Side-chain requirements for a nanobody against a Methylophaga ABM domain

The target, an ABM domain-containing protein from an unclassified Methylophaga, offers a site where helices and strands place aromatic and methionine side chains among charged ones. A binder must cover the nonpolar surface without leaving those charges stripped of water and unpaired. All structures here are modelled, so every effect on binding is a prediction rather than a measurement.

Target sequence: MNKTDYVIDVAVFTVKEEFVAQLPTIRADLRQALKGFSGFLGLESLSPIGDSRIFVDLAKWDTMESVKVVAQAFESGDERFLPLMEAVEELNFMGYFQP

Starting nanobody: QVQLVESGGGLVQAGGSLTLSCVASGRTAFLQIMGWFRQAPGKEREFVAAINLIDRSTNYADSVKGRFTISRDDAKNTVYLQMNSLKPEETAVYYCAARYTPFEDYGDDNFPYWGQGTQVTVSS

Here is the predicted structure of the unmutated complex.
């Protein structure tokens, strides 16, 4: 937290129509899951203006190593991420950025 | 959480061509990299080609550059490997591999999802 460098994980994703109403709960649970990983600094959950089903999550991490750990857990099917994985129709963009 | 099924292998004469296909099913929405590896008899499995499903960027092993082309369908769950000017030493089992992360380390230990492979035999 006192480091001048951090990593932002930018995810742009389309949510299945039947899951849009549940997304606030899914995102709240996602935030709690991410808090369990070392190096997590915060999550900003953005919603579209208008009728789009495209959403943006900005996850902040202290290092790229911390990001890789959570990415591997997600990829291995960690139960904490299953609700989000079920809700997503398409990953429109994902990338990692630094100031 | 992802299943991969290869197809298109077979017997071909040296100098010939084949197209391999790999279809992903399951939780495919998060796939970012799909690629191909091969294992010849008595050799370690080696990287052949990969494509980033989001931006379509590609990477190739030096031994296949200019002869092999990797591509993907619009739905981002099927990849193709067009293999031209095939050589007998390219006889191998070809495996499809996939992962959710876009990192450019293409070692086979960086891929959690694998197909069962398809045999390609290139005769003299």
């Amino acid at each position: 937290m006192n480091k001048t460098d951090y990593v932002i994980d930018v995810a742009v994703f389309t949510v299945k129509e039947e899951f849009v109403a549940q997304l606030p709960t899914i995102r709240a649970d996602l935030r709690q899951a991410l808090k369990g990983f070392s190096g997590f600094l915060g999550l900003e959950s953005l919603s579209p203006i208008g009728d789009s089903r495209i959403f943006v999550d900005l996850a902040k991490w202290d290092t790229m190593e911390s990001v890789k750990v959570v990415a591997q857990a997600f990829e291995s099917g960690d139960e904490r991420f299953l609700p989000l994985m079920e809700a997503v129709e398409e990953l429109n963009f994902m990338g990692y950025f630094q100031p | 959480q992802v299943q991969l099924v290869e197809s298109g292998g077979g017997l071909v004469q040296a100098g010939g061509s084949l197209t391999l296909s790999c279809v992903a099913s399951g939780r495919t929405a998060f796939l970012q990299i799909m690629g191909w590896f091969r294992q010849a008899p008595g050799k370690e499995r080696e990287f052949v080609a990969a494509i980033n499903l989001i931006d379509r960027s590609t990477n190739y092993a030096d031994s296949v550059k200019g002869r092999f082309t990797i591509s993907r369908d619009d739905a981002k769950n099927t990849v193709y490997l067009q293999m031209n000017s095939l050589k007998p030493e390219e006889t191998a089992v070809y495996y499809c591999a996939a992962r959710y992360t876009p990192f450019e380390d293409y070692g086979d230990d960086n891929f959690p999802y694998w197909g069962q492979g398809t045999q390609v035999t290139v005769s003299s």

Numbering is sequential along each chain, not by an antibody convention. Mutations are always in the nanobody, and each mutant is built on and compared with the baseline, the best design so far.

Mutant 1 combines Phe30Glu in CDR1 with Tyr100Asn and Tyr113Phe in CDR3. Phe30 and Tyr100 cover target Phe74 and Met85, while Tyr100 and Tyr113 hydrogen-bond to target Glu75. Computed binding goes down sharply, and no reliable pose emerges. Putting polar groups against a nonpolar patch is a plausible cause, though the mutations cannot be separated.

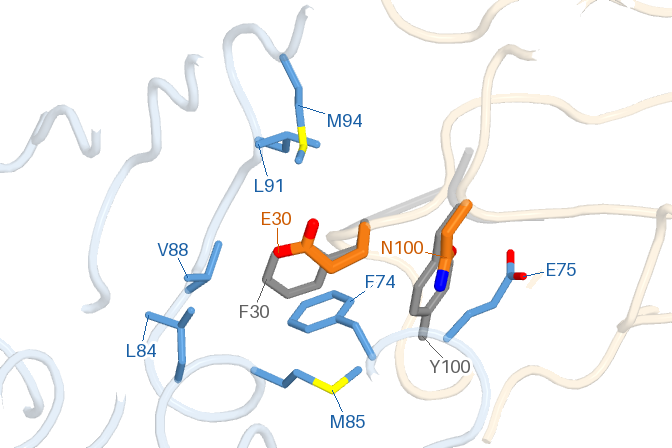
Phe30Glu and Tyr100Asn are overlaid on the earlier pose near target Phe74, Glu75 and Met85, with old side chains gray, new ones orange and target residues blue. Here and below, any dashes link polar atoms that lie close in one sampled model; a bond that most other predictions lack is treated as absent in the text.

Mutant 2 carries Tyr100Asp alone, replacing the ring that lies against target Phe74, Glu75 and Met85. The modelled interaction gets much weaker, again without a dependable pose. Aspartate probably covers too little of the patch and brings negative charge beside Glu75.

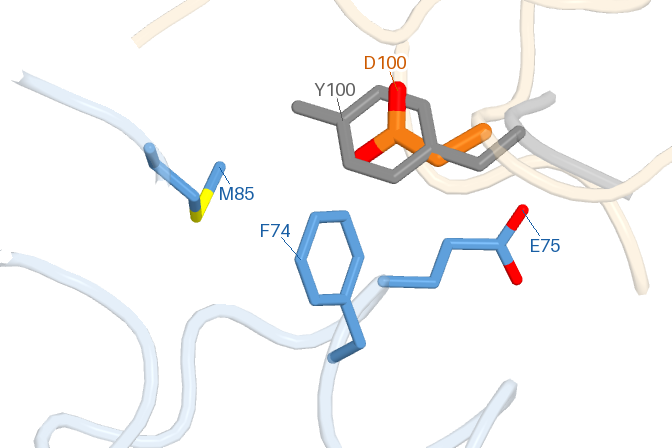
Tyr100Asp is shown with target Phe74, Glu75 and Met85.

Mutant 3 makes Tyr100Gly, Pro102Leu and Phe103Tyr in CDR3, where Pro102 rests on target Tyr96 and Phe103 on Met64, Lys68 and Tyr96. It underperforms badly in silico. Leu102 reaches target Met94, and Tyr103 gives up Met64 and Tyr96 while hydrogen-bonding to Gln72. Gly100 retains the backbone hydrogen bond to Glu75 but loses the packing, suggesting that this bond cannot substitute for the ring.

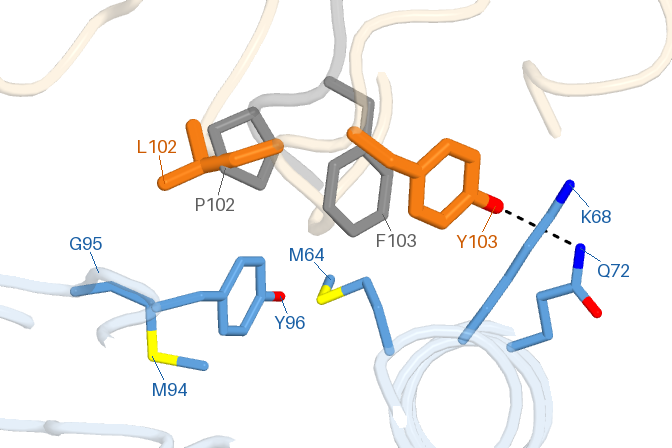
Phe103Tyr and Pro102Leu are shown with target Met64, Lys68, Gln72, Met94 and Tyr96.

Mutant 4, Arg99Met, changes a CDR3 residue that only grazes target Glu75. The modelled interface improves, and this becomes the baseline. Met99 is just as peripheral, but nanobody Thr101 replaces Pro102 against target Tyr96, and Phe103 gains target Val67 and Ala71. The benefit may come indirectly from the loop settling differently.

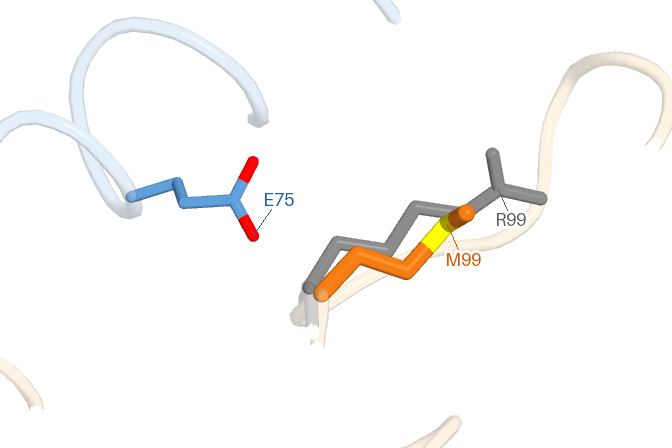
Arg99Met is shown with target Glu75.

Mutant 5 introduces Tyr100Phe, Thr101Ser, Asp109Glu and Pro112Gly, all in CDR3. Besides the contacts of Tyr100, Thr101 meets target Tyr96 and Pro112 meets Glu75; Asp109 has no lasting partner. Computed binding goes up, and all four are carried forward. Phe100 preserves the tyrosine's contacts, so the hydroxyl appears dispensable. Ser101 hydrogen-bonds to Tyr96, Gly112 bonds to Glu75 through the backbone, and Pro102 lies on target Met94 and Tyr96. These gains may outweigh the packing lost by nanobody Gln32 and Ile54, but no single mutation can be credited.

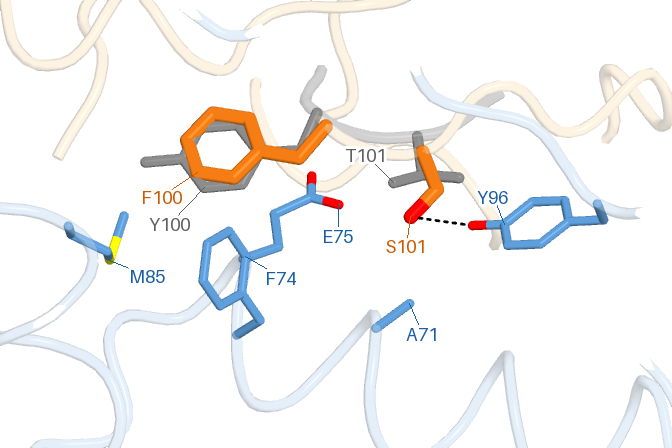
Tyr100Phe and Thr101Ser are shown with target Phe74, Glu75, Met85 and Tyr96.

Mutant 6, Pro102Arg, replaces the proline seated on target Met94 and Tyr96. The change is expected to hurt. Arginine scarcely reaches either residue, suggesting that a long, charged chain fits here less well than a compact ring that also restrains the loop.

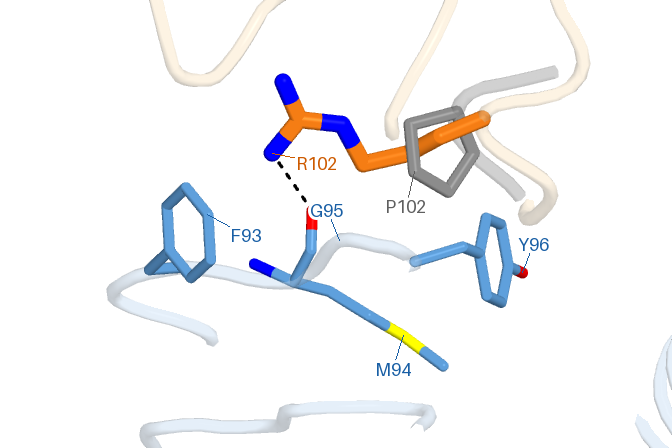
Pro102Arg is shown with target Phe93, Met94, Gly95 and Tyr96.

In mutant 7, Tyr113Lys replaces a residue that lies against target Glu75 and hydrogen-bonds to its backbone. The modelled interaction gets weaker. Lysine keeps the bond but loses the packing and forms no salt bridge. Phe100 also leaves target Met85, and framework Lys76 loses its salt bridge to target Glu90, so the tyrosine may help position the whole nanobody.

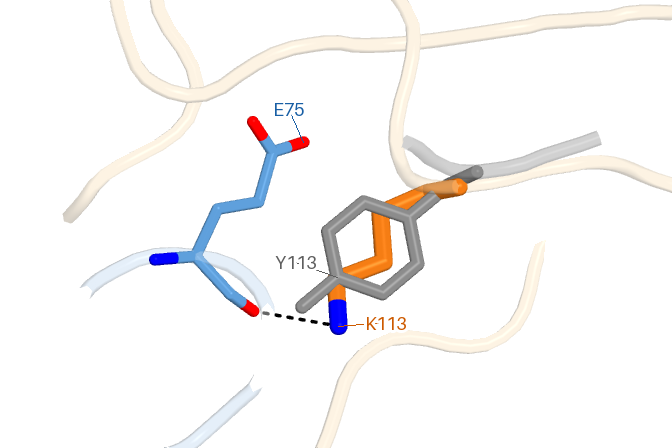
Tyr113Lys is shown with target Glu75.

Mutant 8, Arg27Gly, removes a CDR1 side chain that rests on target Met85 and pairs with Glu86. Computed binding goes down. Glycine makes no persistent contact, consistent with arginine contributing both a hydrocarbon stem and a complementary charge.

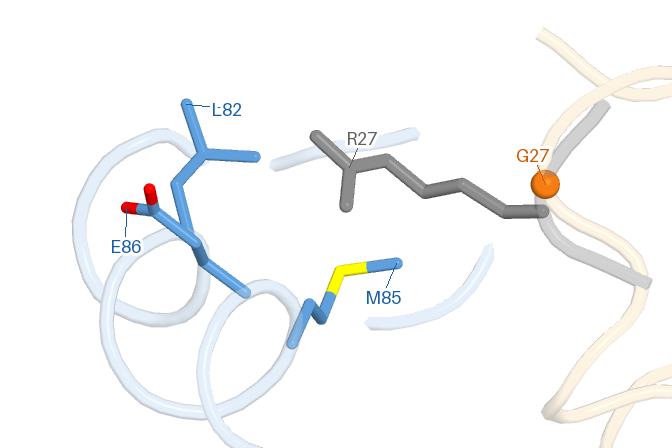
Arg27Gly is shown with target Leu82, Met85 and Glu86.

Mutant 9, Gly112Thr, adds a side chain where the backbone bonds to target Glu75. Computed binding is essentially unchanged, and glycine stays. Threonine both hydrogen-bonds to Glu75 and lies against it, and CDR1 gains contact with target Val88 and Leu91. Losing the Ser101 bond to Tyr96 and the Pro102 contact with Met94 may cancel those gains.

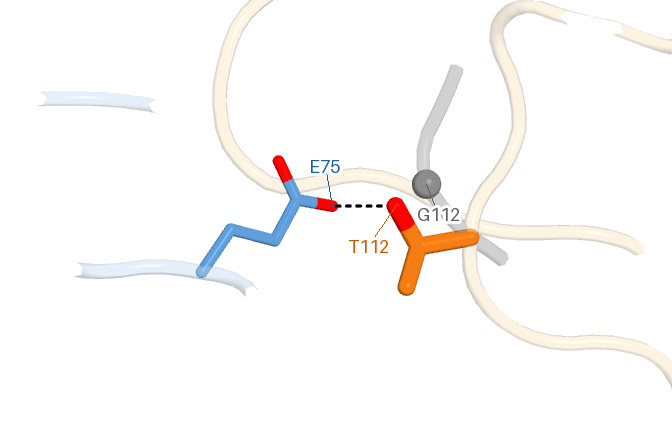
Gly112Thr is shown with target Glu75.

Mutant 10 joins Ile54Phe in CDR2 with Pro102Thr, Asn110Gly and Tyr113Trp in CDR3. Ile54 only brushes target Leu91 and Asn92, and Asn110 brushes Glu75, whereas Pro102 and Tyr113 hold the contacts described above. The modelled interface deteriorates greatly. Phe54 settles on target Leu91 and Phe93, but Thr102 and Trp113 hardly meet the target, and the Ser101 bond disappears. The CDR3 losses probably dominate.

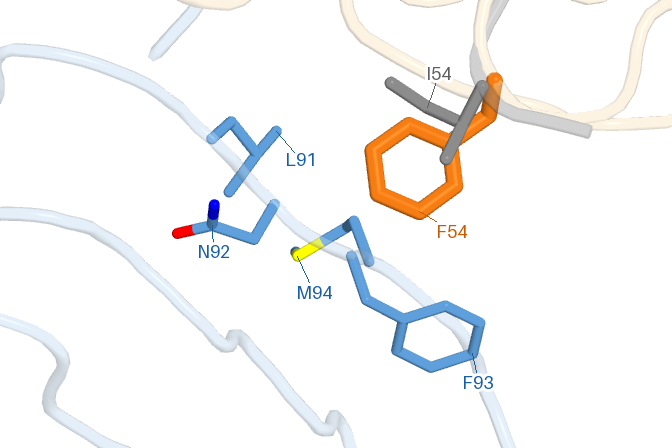
Ile54Phe is shown with target Leu91, Asn92, Phe93 and Met94.

Mutant 11 carries Arg27Glu, Phe100Leu and Pro102Leu, at the residues facing target Glu86, Phe74 and Met94, respectively. It falls far below the baseline in silico, with no trustworthy pose. Repulsion between Glu27 and Glu86 and loss of the aromatic ring are both plausible causes.

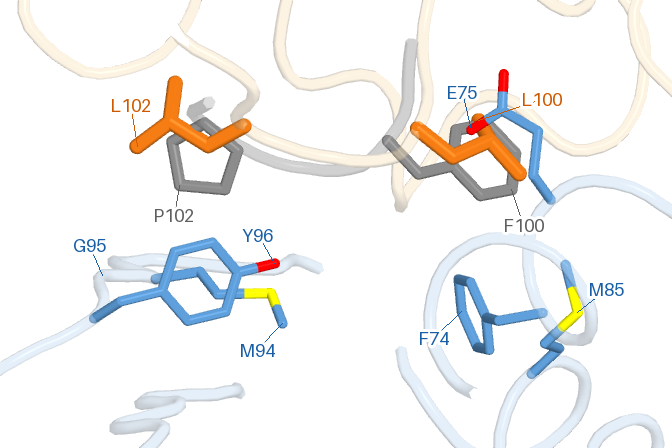
Phe100Leu and Pro102Leu are shown with target Phe74, Met85, Met94 and Tyr96.

Mutant 12 makes Ile54Gly, Ser101Gly, Phe103Thr and Tyr113Phe. Ile54 is marginal, Ser101 bonds to target Tyr96, Phe103 spans Met64, Lys68 and Tyr96, and Tyr113 bonds to Glu75. The set is expected to hurt. Gly54 and Thr103 lose steady contact, while Gly101 and Phe113 lack the hydroxyls behind their predecessors' hydrogen bonds, although Phe113 still lies against Glu75. The cost may be cumulative.

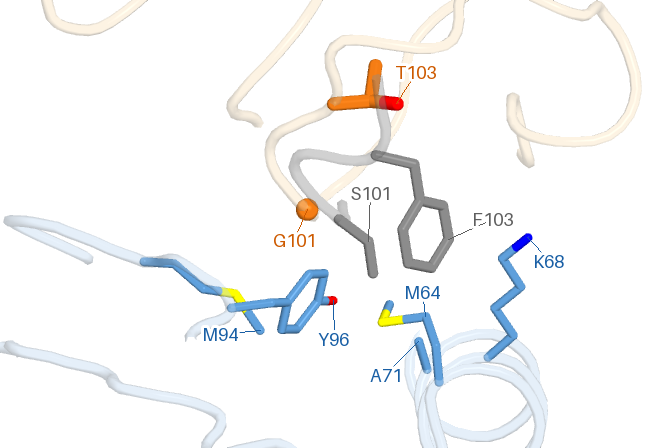
Phe103Thr and Ser101Gly are shown with target Met64, Lys68, Met94 and Tyr96.

Mutant 13 combines Phe30Ala with Pro102Glu, Asp105Glu and Phe111Ile in CDR3. Phe30 covers target Phe74, Met85 and Val88, and Pro102 covers Met94 and Tyr96; Asp105 skims Lys68, and Phe111 has no stable partner. Computed binding drops steeply, and the pose becomes uncertain. Uncovering one nonpolar patch while placing a charge on another is the likely problem.

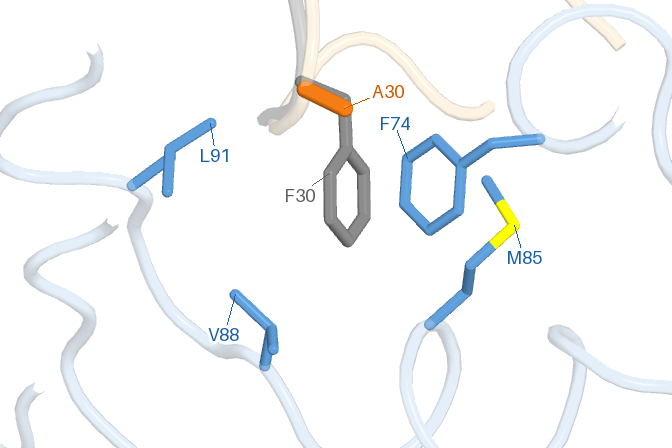
Phe30Ala is overlaid on the earlier pose near target Phe74, Met85, Val88 and Leu91.

Mutant 14 carries Gln32Val in CDR1, the reversion Met99Arg, and Phe103Leu. Gln32 lightly contacts target Leu91 and Met94, Met99 grazes Glu75, and Phe103 lies across Met64, Lys68 and Tyr96. It outperforms the baseline in silico and replaces it. Val32 and Arg99 remain peripheral, Leu103 keeps only Lys68, and Ile54 now rests on target Leu91 and Phe93. Closer CDR2 packing may explain the gain, but the responsible mutation is unknown. Methionine at 99 is evidently not needed in this combination.

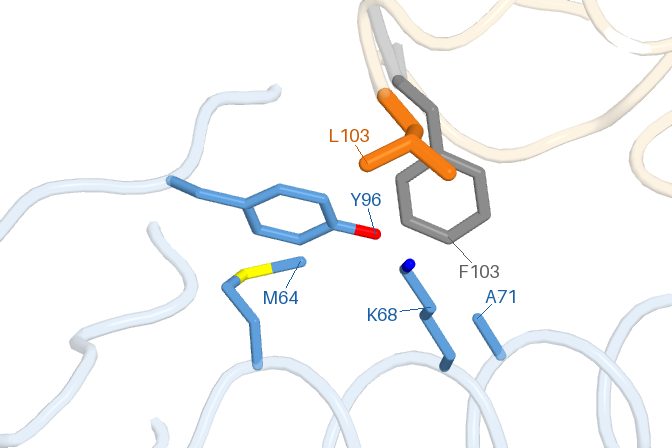
Phe103Leu is shown with target Met64, Lys68, Ala71 and Tyr96.

Mutant 15, Asp108Pro, alters a CDR3 residue with no sustained target contact. The modelled interaction stays about the same, and aspartate is retained. Proline also stays clear of the target, which probably explains the tolerance.

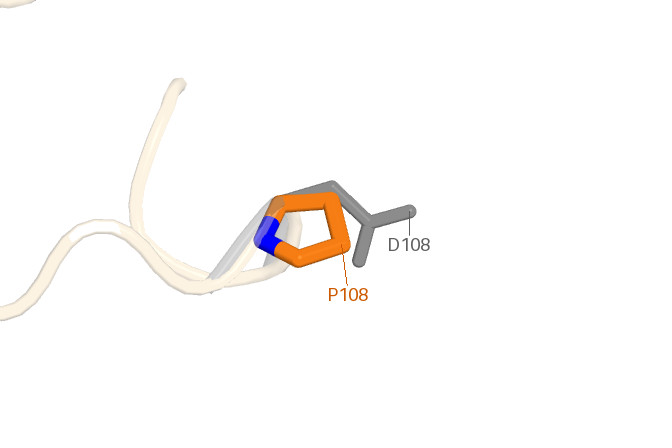
Asp108Pro is shown with no target residue close enough to draw.

Mutant 16 makes Ala29Leu in CDR1 with Ala98Arg and Leu103Glu in CDR3. Ala29 sits at the edge of target Val88, Glu89 and Leu91, Ala98 grazes Glu75, and Leu103 rests on Lys68. The modelled interaction gets much weaker. Glu103 forms a salt bridge with Lys68 and Leu29 meets target Val88 and Glu90, but Lys76 loses its bridge to Glu90 and Phe100 leaves Met85. The added bulk may displace established contacts, although these changes do not clearly explain so large a loss.

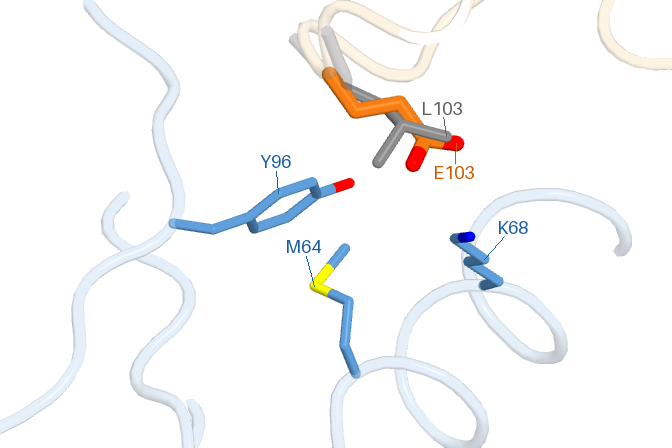
Leu103Glu is shown with target Met64, Lys68 and Tyr96.

Mutant 14 is the best design overall, with a confidently modelled interface and computed binding far above the start. It carries Gln32Val, Tyr100Phe, Thr101Ser, Phe103Leu, Asp109Glu and Pro112Gly.

Final nanobody: QVQLVESGGGLVQAGGSLTLSCVASGRTAFLVIMGWFRQAPGKEREFVAAINLIDRSTNYADSVKGRFTISRDDAKNTVYLQMNSLKPEETAVYYCAARFSPLEDYGDENFGYWGQGTQVTVSS

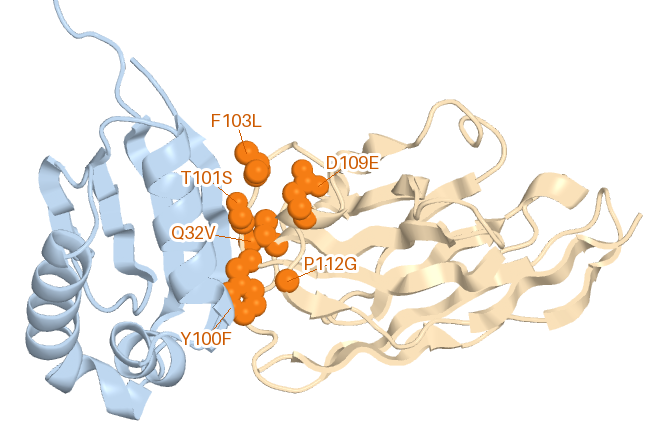
The final complex is shown with the target pale blue, the nanobody pale orange and side chains that differ from the start as orange spheres.

The predictions favor aromatic rings at nanobody positions 100 and, on the evidence of combined mutants only, 30, covering target Phe74 and Met85. They favor Arg27 opposite target Glu86, compact Pro102 on Met94 and Tyr96, and Tyr113 both lying against and bonding to Glu75. Supporting contacts in the best model come from Ser101 bonding to target Tyr96, glycine at 112 (or equally threonine) bonding to Glu75, nonpolar Leu103 on Lys68, Ile54 on Leu91 and Phe93, and Lys76 pairing with Glu90. The models argue against charge at 100 or 102, shrinking the aromatic anchors, removing Arg27, and adding new contacts at the expense of these established ones.